The target is the phosphocarrier protein HPr from Eubacterium.

Target sequence: MKSFKHNIKDELGLHARPASVLATEAKKYSSKITVTANDKTVDGASMIGLMTMALKHGQEITINIEGDDEDNAYAGLQALCQESV

Starting antibody Fv, numbered sequentially along each chain: VH: EVQLQESGPSLVKPSQTLSLTCSVTGDSDGNEAVSWIRKFPGNKLEYMGYIFYGGYTNYHPSLKSRISITRDTSKNQYYLQLNSVTTEDTATYYCASALLEVWGAGTTVTVSS VL: DIVLTQSPATLSVTPGDSVSLSCRASQSIKSNLHWYQQKSHESPRLLIKYASTLVSGIPSRFSGSGSGTDFTLSINSVETEDFGMYFCQQNYDVHLTFGGGTKLEIK

Backbone model:
């Protein structure tokens, strides 16, 4: 199991574009990837789930990763979040 | 708590546009998103599409040419339009929260001459 | 679209029986499978979210399991209020889909 925290960079929060980017990356991995914020946890591969969290600029999320490819997923998601989320 | 209620005509003629309203009450912090679902005779459910607070919409591909989902945030209302209806559009129509956790009571629409 | 295939189409049981309902996805949806109950003249009611998470207020005799493509809803000791339709639903894809349903009826 691997986990990291990230603060939403996008000025409009986790709207359709960054939600789509995050979900698309999460779908590349077989690992279970979840996003937790505001006492809610959703599957990181679900764009609609991510959008329902209604996260704003600067809010902290926790990304949890567990599975056979968790090391690759951790590296990929962390880089993606720093670049685009 | 969030509550949803559908309203609109119960009878629509073929080739006309079906127009329904979803009224949302309760705890609304501007994060609400609404989904439209219909249940056909014979208990088949079809997810039609959704709209999010920024106006982002996504529609089922089979309906994409005929469907429009819009909203009026000042009234906390969401609208479904389905153009060029046929008898195959006869169904009970529901609005629900985006993850389908809270559902309206549903409104039955018959498409008939 | 991701197709969800539910089986059996109808399940006839006596109150007190334990039952399992199957939902199979046409591709992996990880754990993005949700279960609903719909009784006559009512709106659907969410029972289980994300394959196995019991929704608050739902009796503990309901449980869900599975991941990937194969999912099960289990009812331990069916009660008379449990008869009705059961649907699975996925939100893994942007185009959400439902299964065809299983009717749980009294024998």
């Amino acid at each position: 199991m691997k986990s990291f925290k990230h603060n939403i960079k996008d000025e409009l929060g986790l709207h359709a574009r960054p939600a789509s980017v995050l979900a698309t990356e999460a779908k590349k991995y077989s690992s279970k990837i979840t996003v937790t914020a505001n006492d809610k946890t959703v599957d990181g591969a679900s764009m609609i789930g991510l959008m329902t969290m209604a996260l704003k600029h600067g809010q902290e999320i926790t990304i949890n990763i567990e599975g056979d490819d968790e090391d690759n997923a951790y590296a990929g998601l962390q880089a993606l979040c720093q670049e685009s989320v | 708590e969030v509550q949803l209620q559908e309203s609109g005509p119960s009878l629509v003629k073929p080739s006309q546009t079906l127009s329904l309203t979803c009224s949302v009450t309760g705890d609304s912090d501007g994060n609400e998103a609404v989904s439209w679902i219909r249940k056909f005779p014979g208990n088949k459910l079809e997810y039609m599409g959704y709209i999010f607070y920024g106006g982002y919409t996504n529609y089922h591909p089979s309906l994409k040419s005929r469907i429009s989902i819009t909203r009026d945030t000042s009234k906390n209302q969401y609208y479904l339009q389905l153009n060029s209806v046929t008898t195959e559009d006869t169904a009970t129509y529901y609005c629900a929260s985006a993850l389908l956790e809270v559902w309206g009571a549903g409104t039955t629409v018959t498409v008939s001459s | 679209d991701i197709v969800l295939t539910q089986s059996p189409a109808t399940l006839s049981v006596t109150p007190g029986d334990s039952v399992s309902l199957s939902c199979r996805a046409s591709q992996s949806i990880k754990s993005n499978l949700h279960w609903y109950q719909q009784k006559s003249h009512e709106s659907p009611r969410l029972l289980i979210k994300y394959a196995s998470t019991l929704v608050s207020g739902i009796p503990s005799r309901f449980s869900g399991s599975g991941s990937g493509t194969d999912f099960t809803l289990s009812i331990n000791s069916v009660e008379t209020e449990d008869f009705g339709m059961y649907f699975c639903q996925q939100n893994y894809d942007v185009h959400l889909t439902f299964g065809g349903g299983t009717k749980l009826e009294i024998k």

All structures and outcomes here are computed predictions, not laboratory measurements.

Problem: Does the VH Leu99Pro + VL Asn32Ser variant retain less affinity than the starting design?

Solution: Yes, far less is predicted. VH Leu99 in CDR-H3 rests on HPr Ile48 and Thr52, and VL Asn32 in CDR-L1 hydrogen-bonds to HPr Asp43. Proline constrains the loop and serine shortens the reach, but with no reliable pose, neither can be singled out.

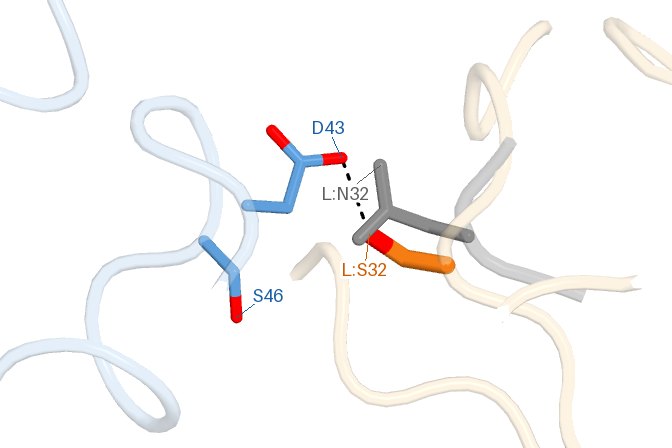
VL Asn32Ser near HPr Asp43 and Ser46, with the old side chain gray, the new one orange and the target blue. The close-ups each come from a single predicted structure, whose polar contacts are dashed; some don't hold up in repeat predictions, and the text doesn't count them.

Problem: Is VH Leu99Tyr + VL Tyr50Leu positive, negative or null for affinity?

Solution: Strongly negative, the prediction says. Tyrosine adds bulk where VH Leu99 meets HPr, while CDR-L2 loses a ring that grazes HPr Thr41, Val42 and Asp43. The modelled complex is too uncertain to explain the loss.

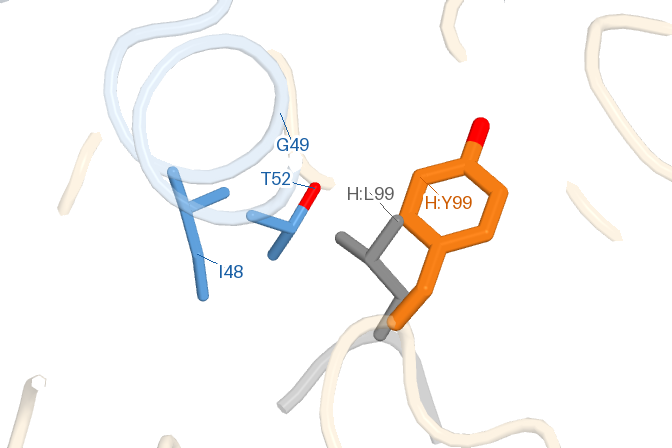
VH Leu99Tyr, laid onto the earlier pose, with HPr Ile48, Gly49 and Thr52.

Problem: Up, down or flat: binding after VH Asp29Ile + Gly54Asp?

Solution: Up, as modelled, and both edits are kept. Neither old residue touches HPr consistently. Now VH Ile29 in CDR-H1 brushes HPr Lys40, and VH Asp54 in CDR-H2 brushes HPr His15, Ala16 and Met51. Such faint contacts hardly explain the gain.

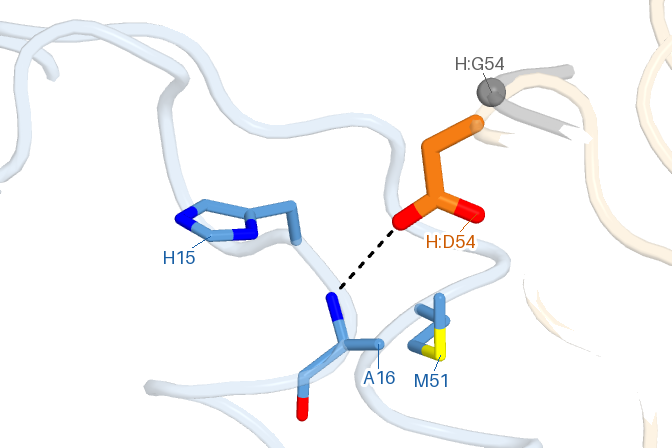
VH Gly54Asp with HPr His15, Ala16 and Met51.

Problem: VH Leu99Asn + VL Asn91His: good idea or bad idea for binding?

Solution: Bad idea; predicted binding drops. VL His91 in CDR-L3 keeps its backbone hydrogen bond to HPr Ser46 and adds another. However, VH Asn99 holds only HPr Thr52, giving up Ile48, and VH Tyr56 leaves HPr Met51. Lost hydrophobic packing may outweigh the new bond.

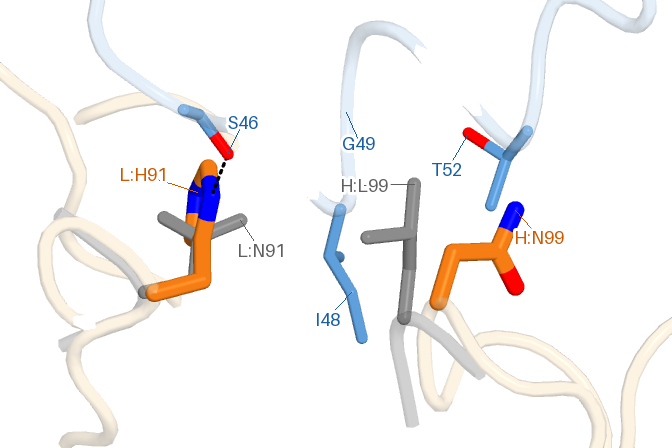
VH Leu99Asn + VL Asn91His with HPr Ser46, Ile48, Gly49 and Thr52.

Problem: Does VH Phe52Asn + VL Asn91Leu weaken binding?

Solution: No, predicted binding looks unaffected, and the pair is not adopted. In CDR-H2, VH Phe52 covers HPr Ile48, Met51 and Thr52, whereas asparagine reaches only Met51. VL Leu91 keeps the backbone bond to HPr Ser46 and also leans on it. With neighboring contacts shifting too, gains and losses may cancel.

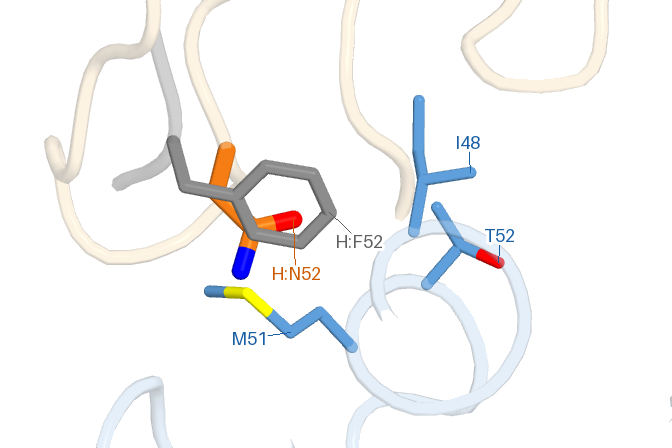
VH Phe52Asn with HPr Ile48, Met51 and Thr52.

Problem: Would VL Asn32Leu be expected to raise or lower binding relative to the best design so far?

Solution: Raise it, most likely, and the edit is carried forward. Leucine gives up the hydrogen bond to HPr Asp43 but lies against Asp43, Ala45 and Ser46. VL Tyr50 also settles against HPr Asp43, and VL Asn91 gains a hydrogen bond to HPr Ser46. A snug nonpolar fit seems worth more here than the original bond.

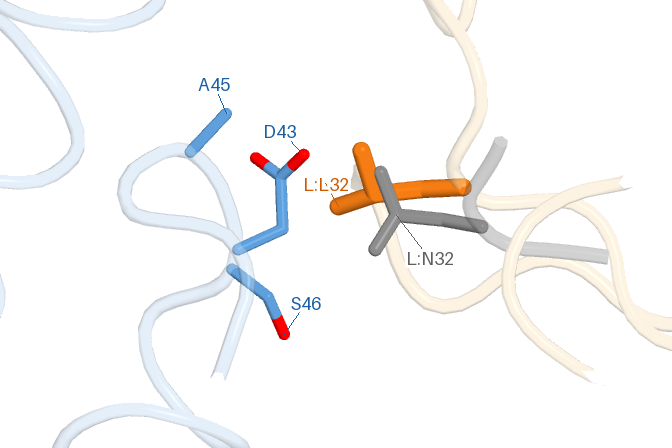
VL Asn32Leu with HPr Asp43, Ala45 and Ser46.

Problem: Does VH Leu99Tyr + VL Tyr92His retain less affinity than the best design so far?

Solution: Yes, much less, by prediction. VL Tyr92 in CDR-L3 lies against HPr Lys27 and makes a backbone hydrogen bond with it. That ring shrinks while VH position 99 grows, and no dependable pose emerges to show which matters.

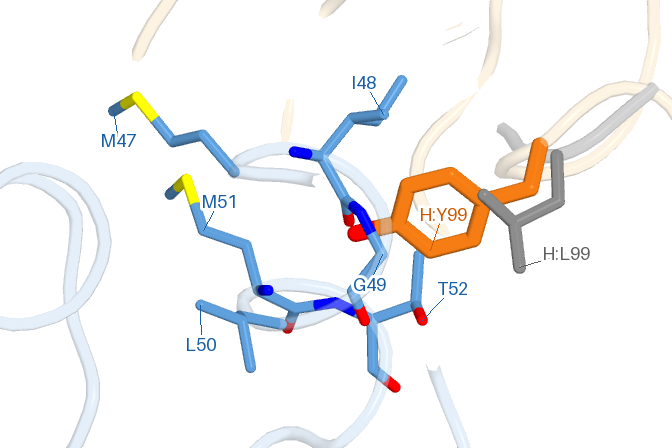
VH Leu99Tyr, laid onto the earlier pose, with HPr Met47 through Thr52.

Problem: How does VL Leu32His rate for affinity: positive, negative or null?

Solution: Sharply negative, most likely. This edit alone leaves the complex without a trustworthy pose. A rigid, polar ring probably suits HPr Asp43, Ala45 and Ser46 less well than leucine does.

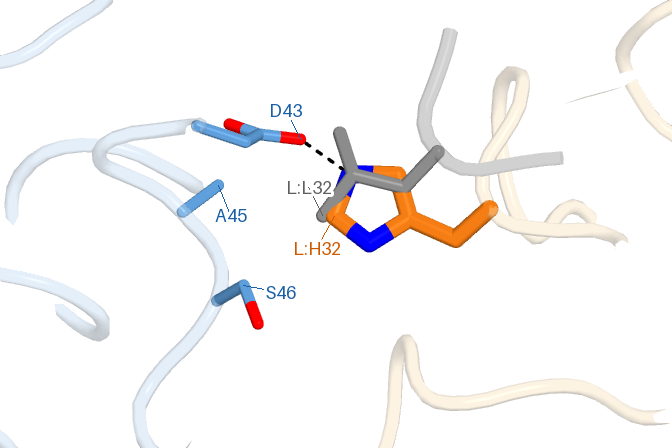
VL Leu32His with HPr Asp43, Ala45 and Ser46.

Problem: After VL Lys30Arg, is binding up, down or flat?

Solution: Far down, in the prediction. VL Lys30 in CDR-L1 hydrogen-bonds to the backbone of HPr Ala26, Tyr29 and Ser31. Arginine keeps those bonds, adds a salt bridge to HPr Asp43 and touches Ala45, so the contacts don't explain the loss. Perhaps the site prefers lysine's compact charged tip.

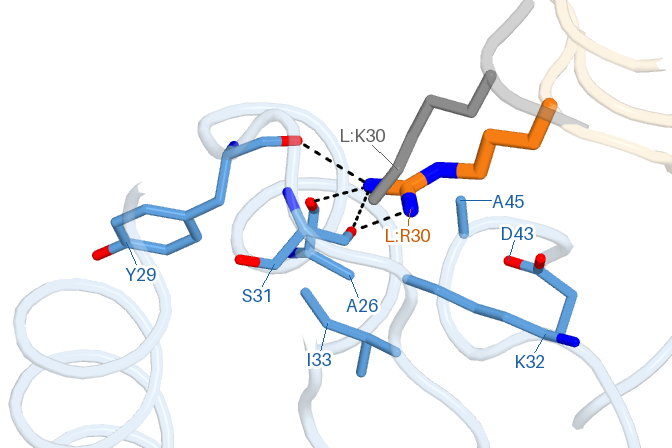
VL Lys30Arg with HPr Ala26, Tyr29, Ser31, Asp43 and Ala45.

Problem: Is VL Leu32Tyr + Tyr92Asp a good idea for binding?

Solution: No, computed binding falls steeply. A large ring replaces the leucine beside HPr Ala45, and a short acid replaces the ring on HPr Lys27. Crowding or lost packing could be responsible, but the pose is too uncertain to tell.

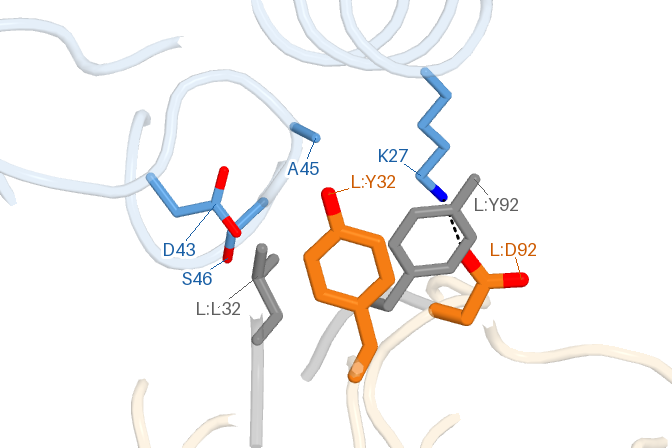
VL Leu32Tyr + Tyr92Asp with HPr Lys27, Asp43, Ala45 and Ser46.

Problem: Does VH Phe52His weaken binding?

Solution: No, modelled binding is about the same, and phenylalanine stays. Histidine lets go of HPr Ile48 and Thr52 but keeps Met51, suggesting that those first two contacts are dispensable at this position.

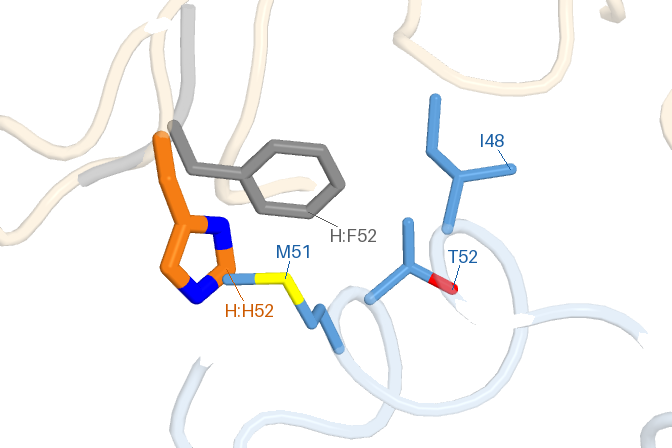
VH Phe52His with HPr Ile48, Met51 and Thr52.

Problem: Should VH Phe52Ser + VL Asn91Met raise or lower binding?

Solution: Lower it, most likely. VH Ser52 only skims HPr Met51, which asparagine and histidine both still pack against. VL Met91 keeps the backbone bond to HPr Ser46 but loses the other Ser46 bond and the contact with Ile48. Either loss could matter.

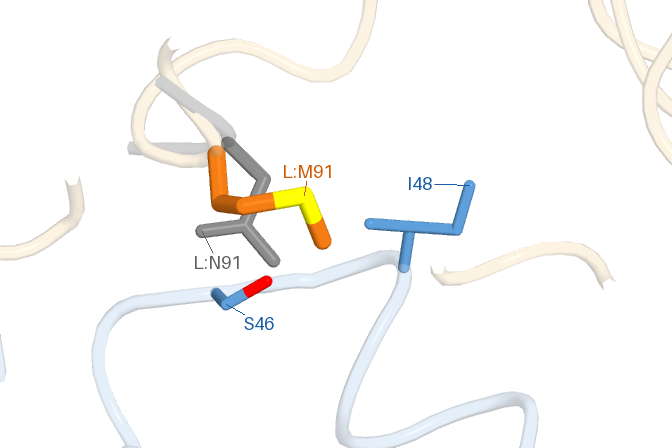
VL Asn91Met with HPr Ser46 and Ile48.

Problem: Does VH Tyr50Val + VL Asn91Glu retain less affinity than the best design so far?

Solution: No, it is predicted to hold more, and both edits are kept. VH Val50 in CDR-H2 gives up tyrosine's contact with HPr Ile48. VL Glu91 loses Ile48 and the backbone bond, but hydrogen-bonds to HPr Ser46 and presses against it. A carboxylate is a good partner for serine, though neither edit is tested alone.

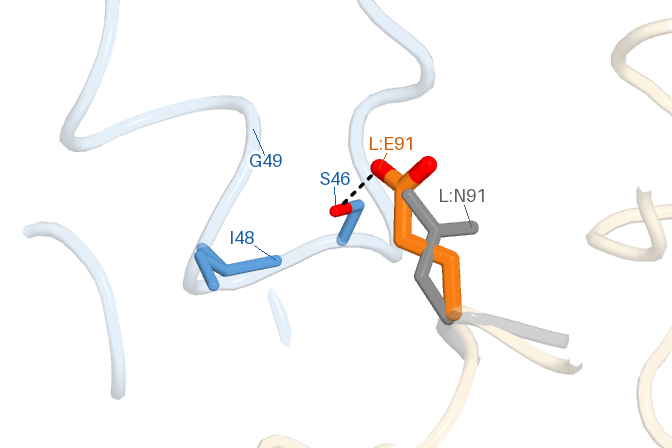
VL Asn91Glu with HPr Ser46, Ile48 and Gly49.

Problem: Is VH Tyr53Phe + Asp54Ser positive, negative or null for affinity?

Solution: Null, most likely, so neither is kept. These CDR-H2 edits remove VH Tyr53's contact with HPr Ala54 and VH Asp54's light touch on HPr His15. Both contacts appear peripheral.

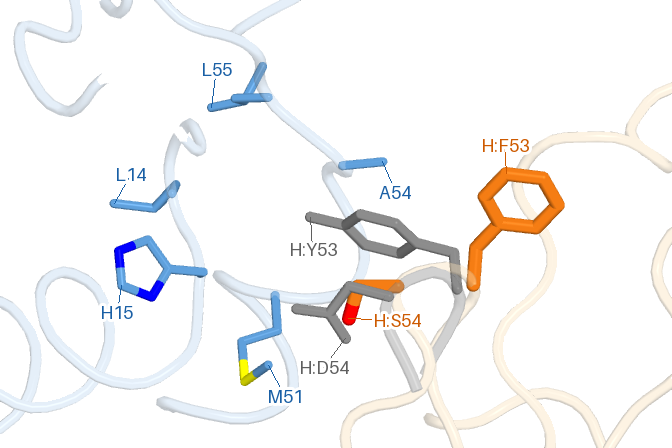
VH Tyr53Phe + Asp54Ser with HPr His15, Met51 and Ala54.

Problem: Up, down or flat: binding after VH Tyr53Gln + VL Leu32His?

Solution: Down heavily, as computed. VH Gln53 stays on HPr Ala54 and bonds to the backbone of HPr Thr52, while VH Leu99 loses Thr52. VL His32 hydrogen-bonds to HPr Asp43 and keeps Ala45, but leaves Ser46. Given its earlier result alone, histidine is the likelier cause.

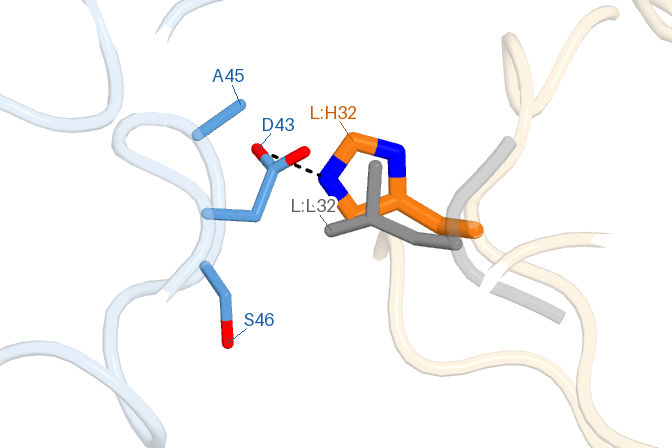
VL Leu32His with HPr Asp43, Ala45 and Ser46.

Problem: VH Tyr56Met + VL Lys30Asn: good idea or bad idea?

Solution: Bad idea; expected binding drops. VH Met56 in CDR-H2 keeps HPr Ala16 and Met51 but loses Met47. VL Asn30, shorter and uncharged, forfeits lysine's backbone bonds and merely grazes HPr Ala45. Both losses may contribute.

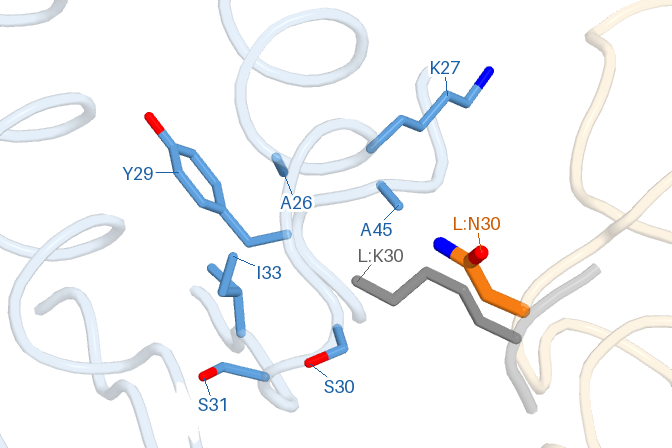
VL Lys30Asn with HPr Ala26, Tyr29, Ser31 and Ala45.

Problem: Does VH Leu99Tyr alone weaken binding?

Solution: Yes, the prediction says it does. Tyrosine keeps HPr Gly49 and Thr52, reaches Val42 and hydrogen-bonds to the Gly49 backbone, but abandons Ile48. Asparagine here also loses Ile48, suggesting that this hydrophobic contact is what makes leucine valuable.

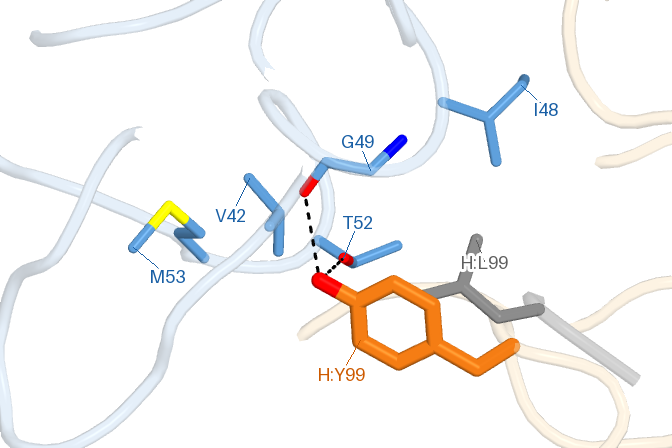
VH Leu99Tyr with HPr Val42, Ile48, Gly49 and Thr52.

The best design overall carries VH Asp29Ile + Tyr50Val + Gly54Asp and VL Asn32Leu + Asn91Glu. It has a confidently modelled interface and is predicted to bind far better than the starting design.

Final sequence: VH: EVQLQESGPSLVKPSQTLSLTCSVTGDSIGNEAVSWIRKFPGNKLEYMGVIFYDGYTNYHPSLKSRISITRDTSKNQYYLQLNSVTTEDTATYYCASALLEVWGAGTTVTVSS VL: DIVLTQSPATLSVTPGDSVSLSCRASQSIKSLLHWYQQKSHESPRLLIKYASTLVSGIPSRFSGSGSGTDFTLSINSVETEDFGMYFCQQEYDVHLTFGGGTKLEIK

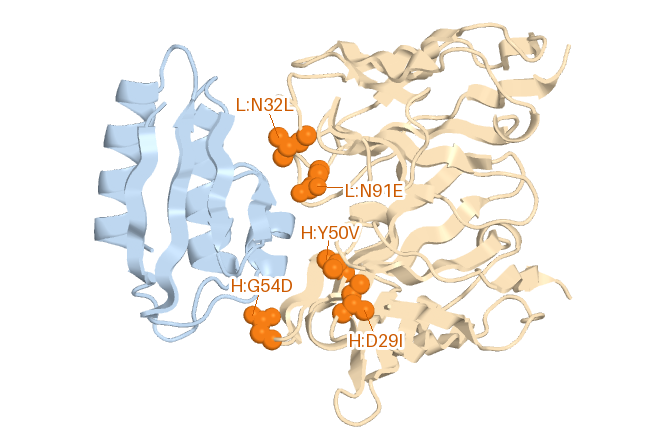
The whole final complex, with HPr pale blue, the antibody pale orange and side chains that differ from the start as orange spheres.

For this target, the predictions favor leucine at VH 99, on HPr Ile48, Gly49 and Thr52, and leucine at VL 32, on HPr Asp43, Ala45 and Ser46. They favor lysine at VL 30 for the backbone of HPr Ala26, Tyr29 and Ser31, and glutamate at VL 91 for HPr Ser46, the latter seen only together with VH Val50.

On evidence from paired edits only, the tyrosines at VH 56, over HPr Ala16, Met47 and Met51, and at VL 92, on HPr Lys27, look worth keeping. VH 52 seems to need only enough side chain to pack against HPr Met51, and VH 53 and 54 appear tolerant.

The predictions argue against rings at VL 32, arginine at VL 30, and trading the hydrophobic fit of VH Leu99 for a polar or bulkier residue. An extra hydrogen bond or salt bridge is no guarantee of better predicted binding to HPr.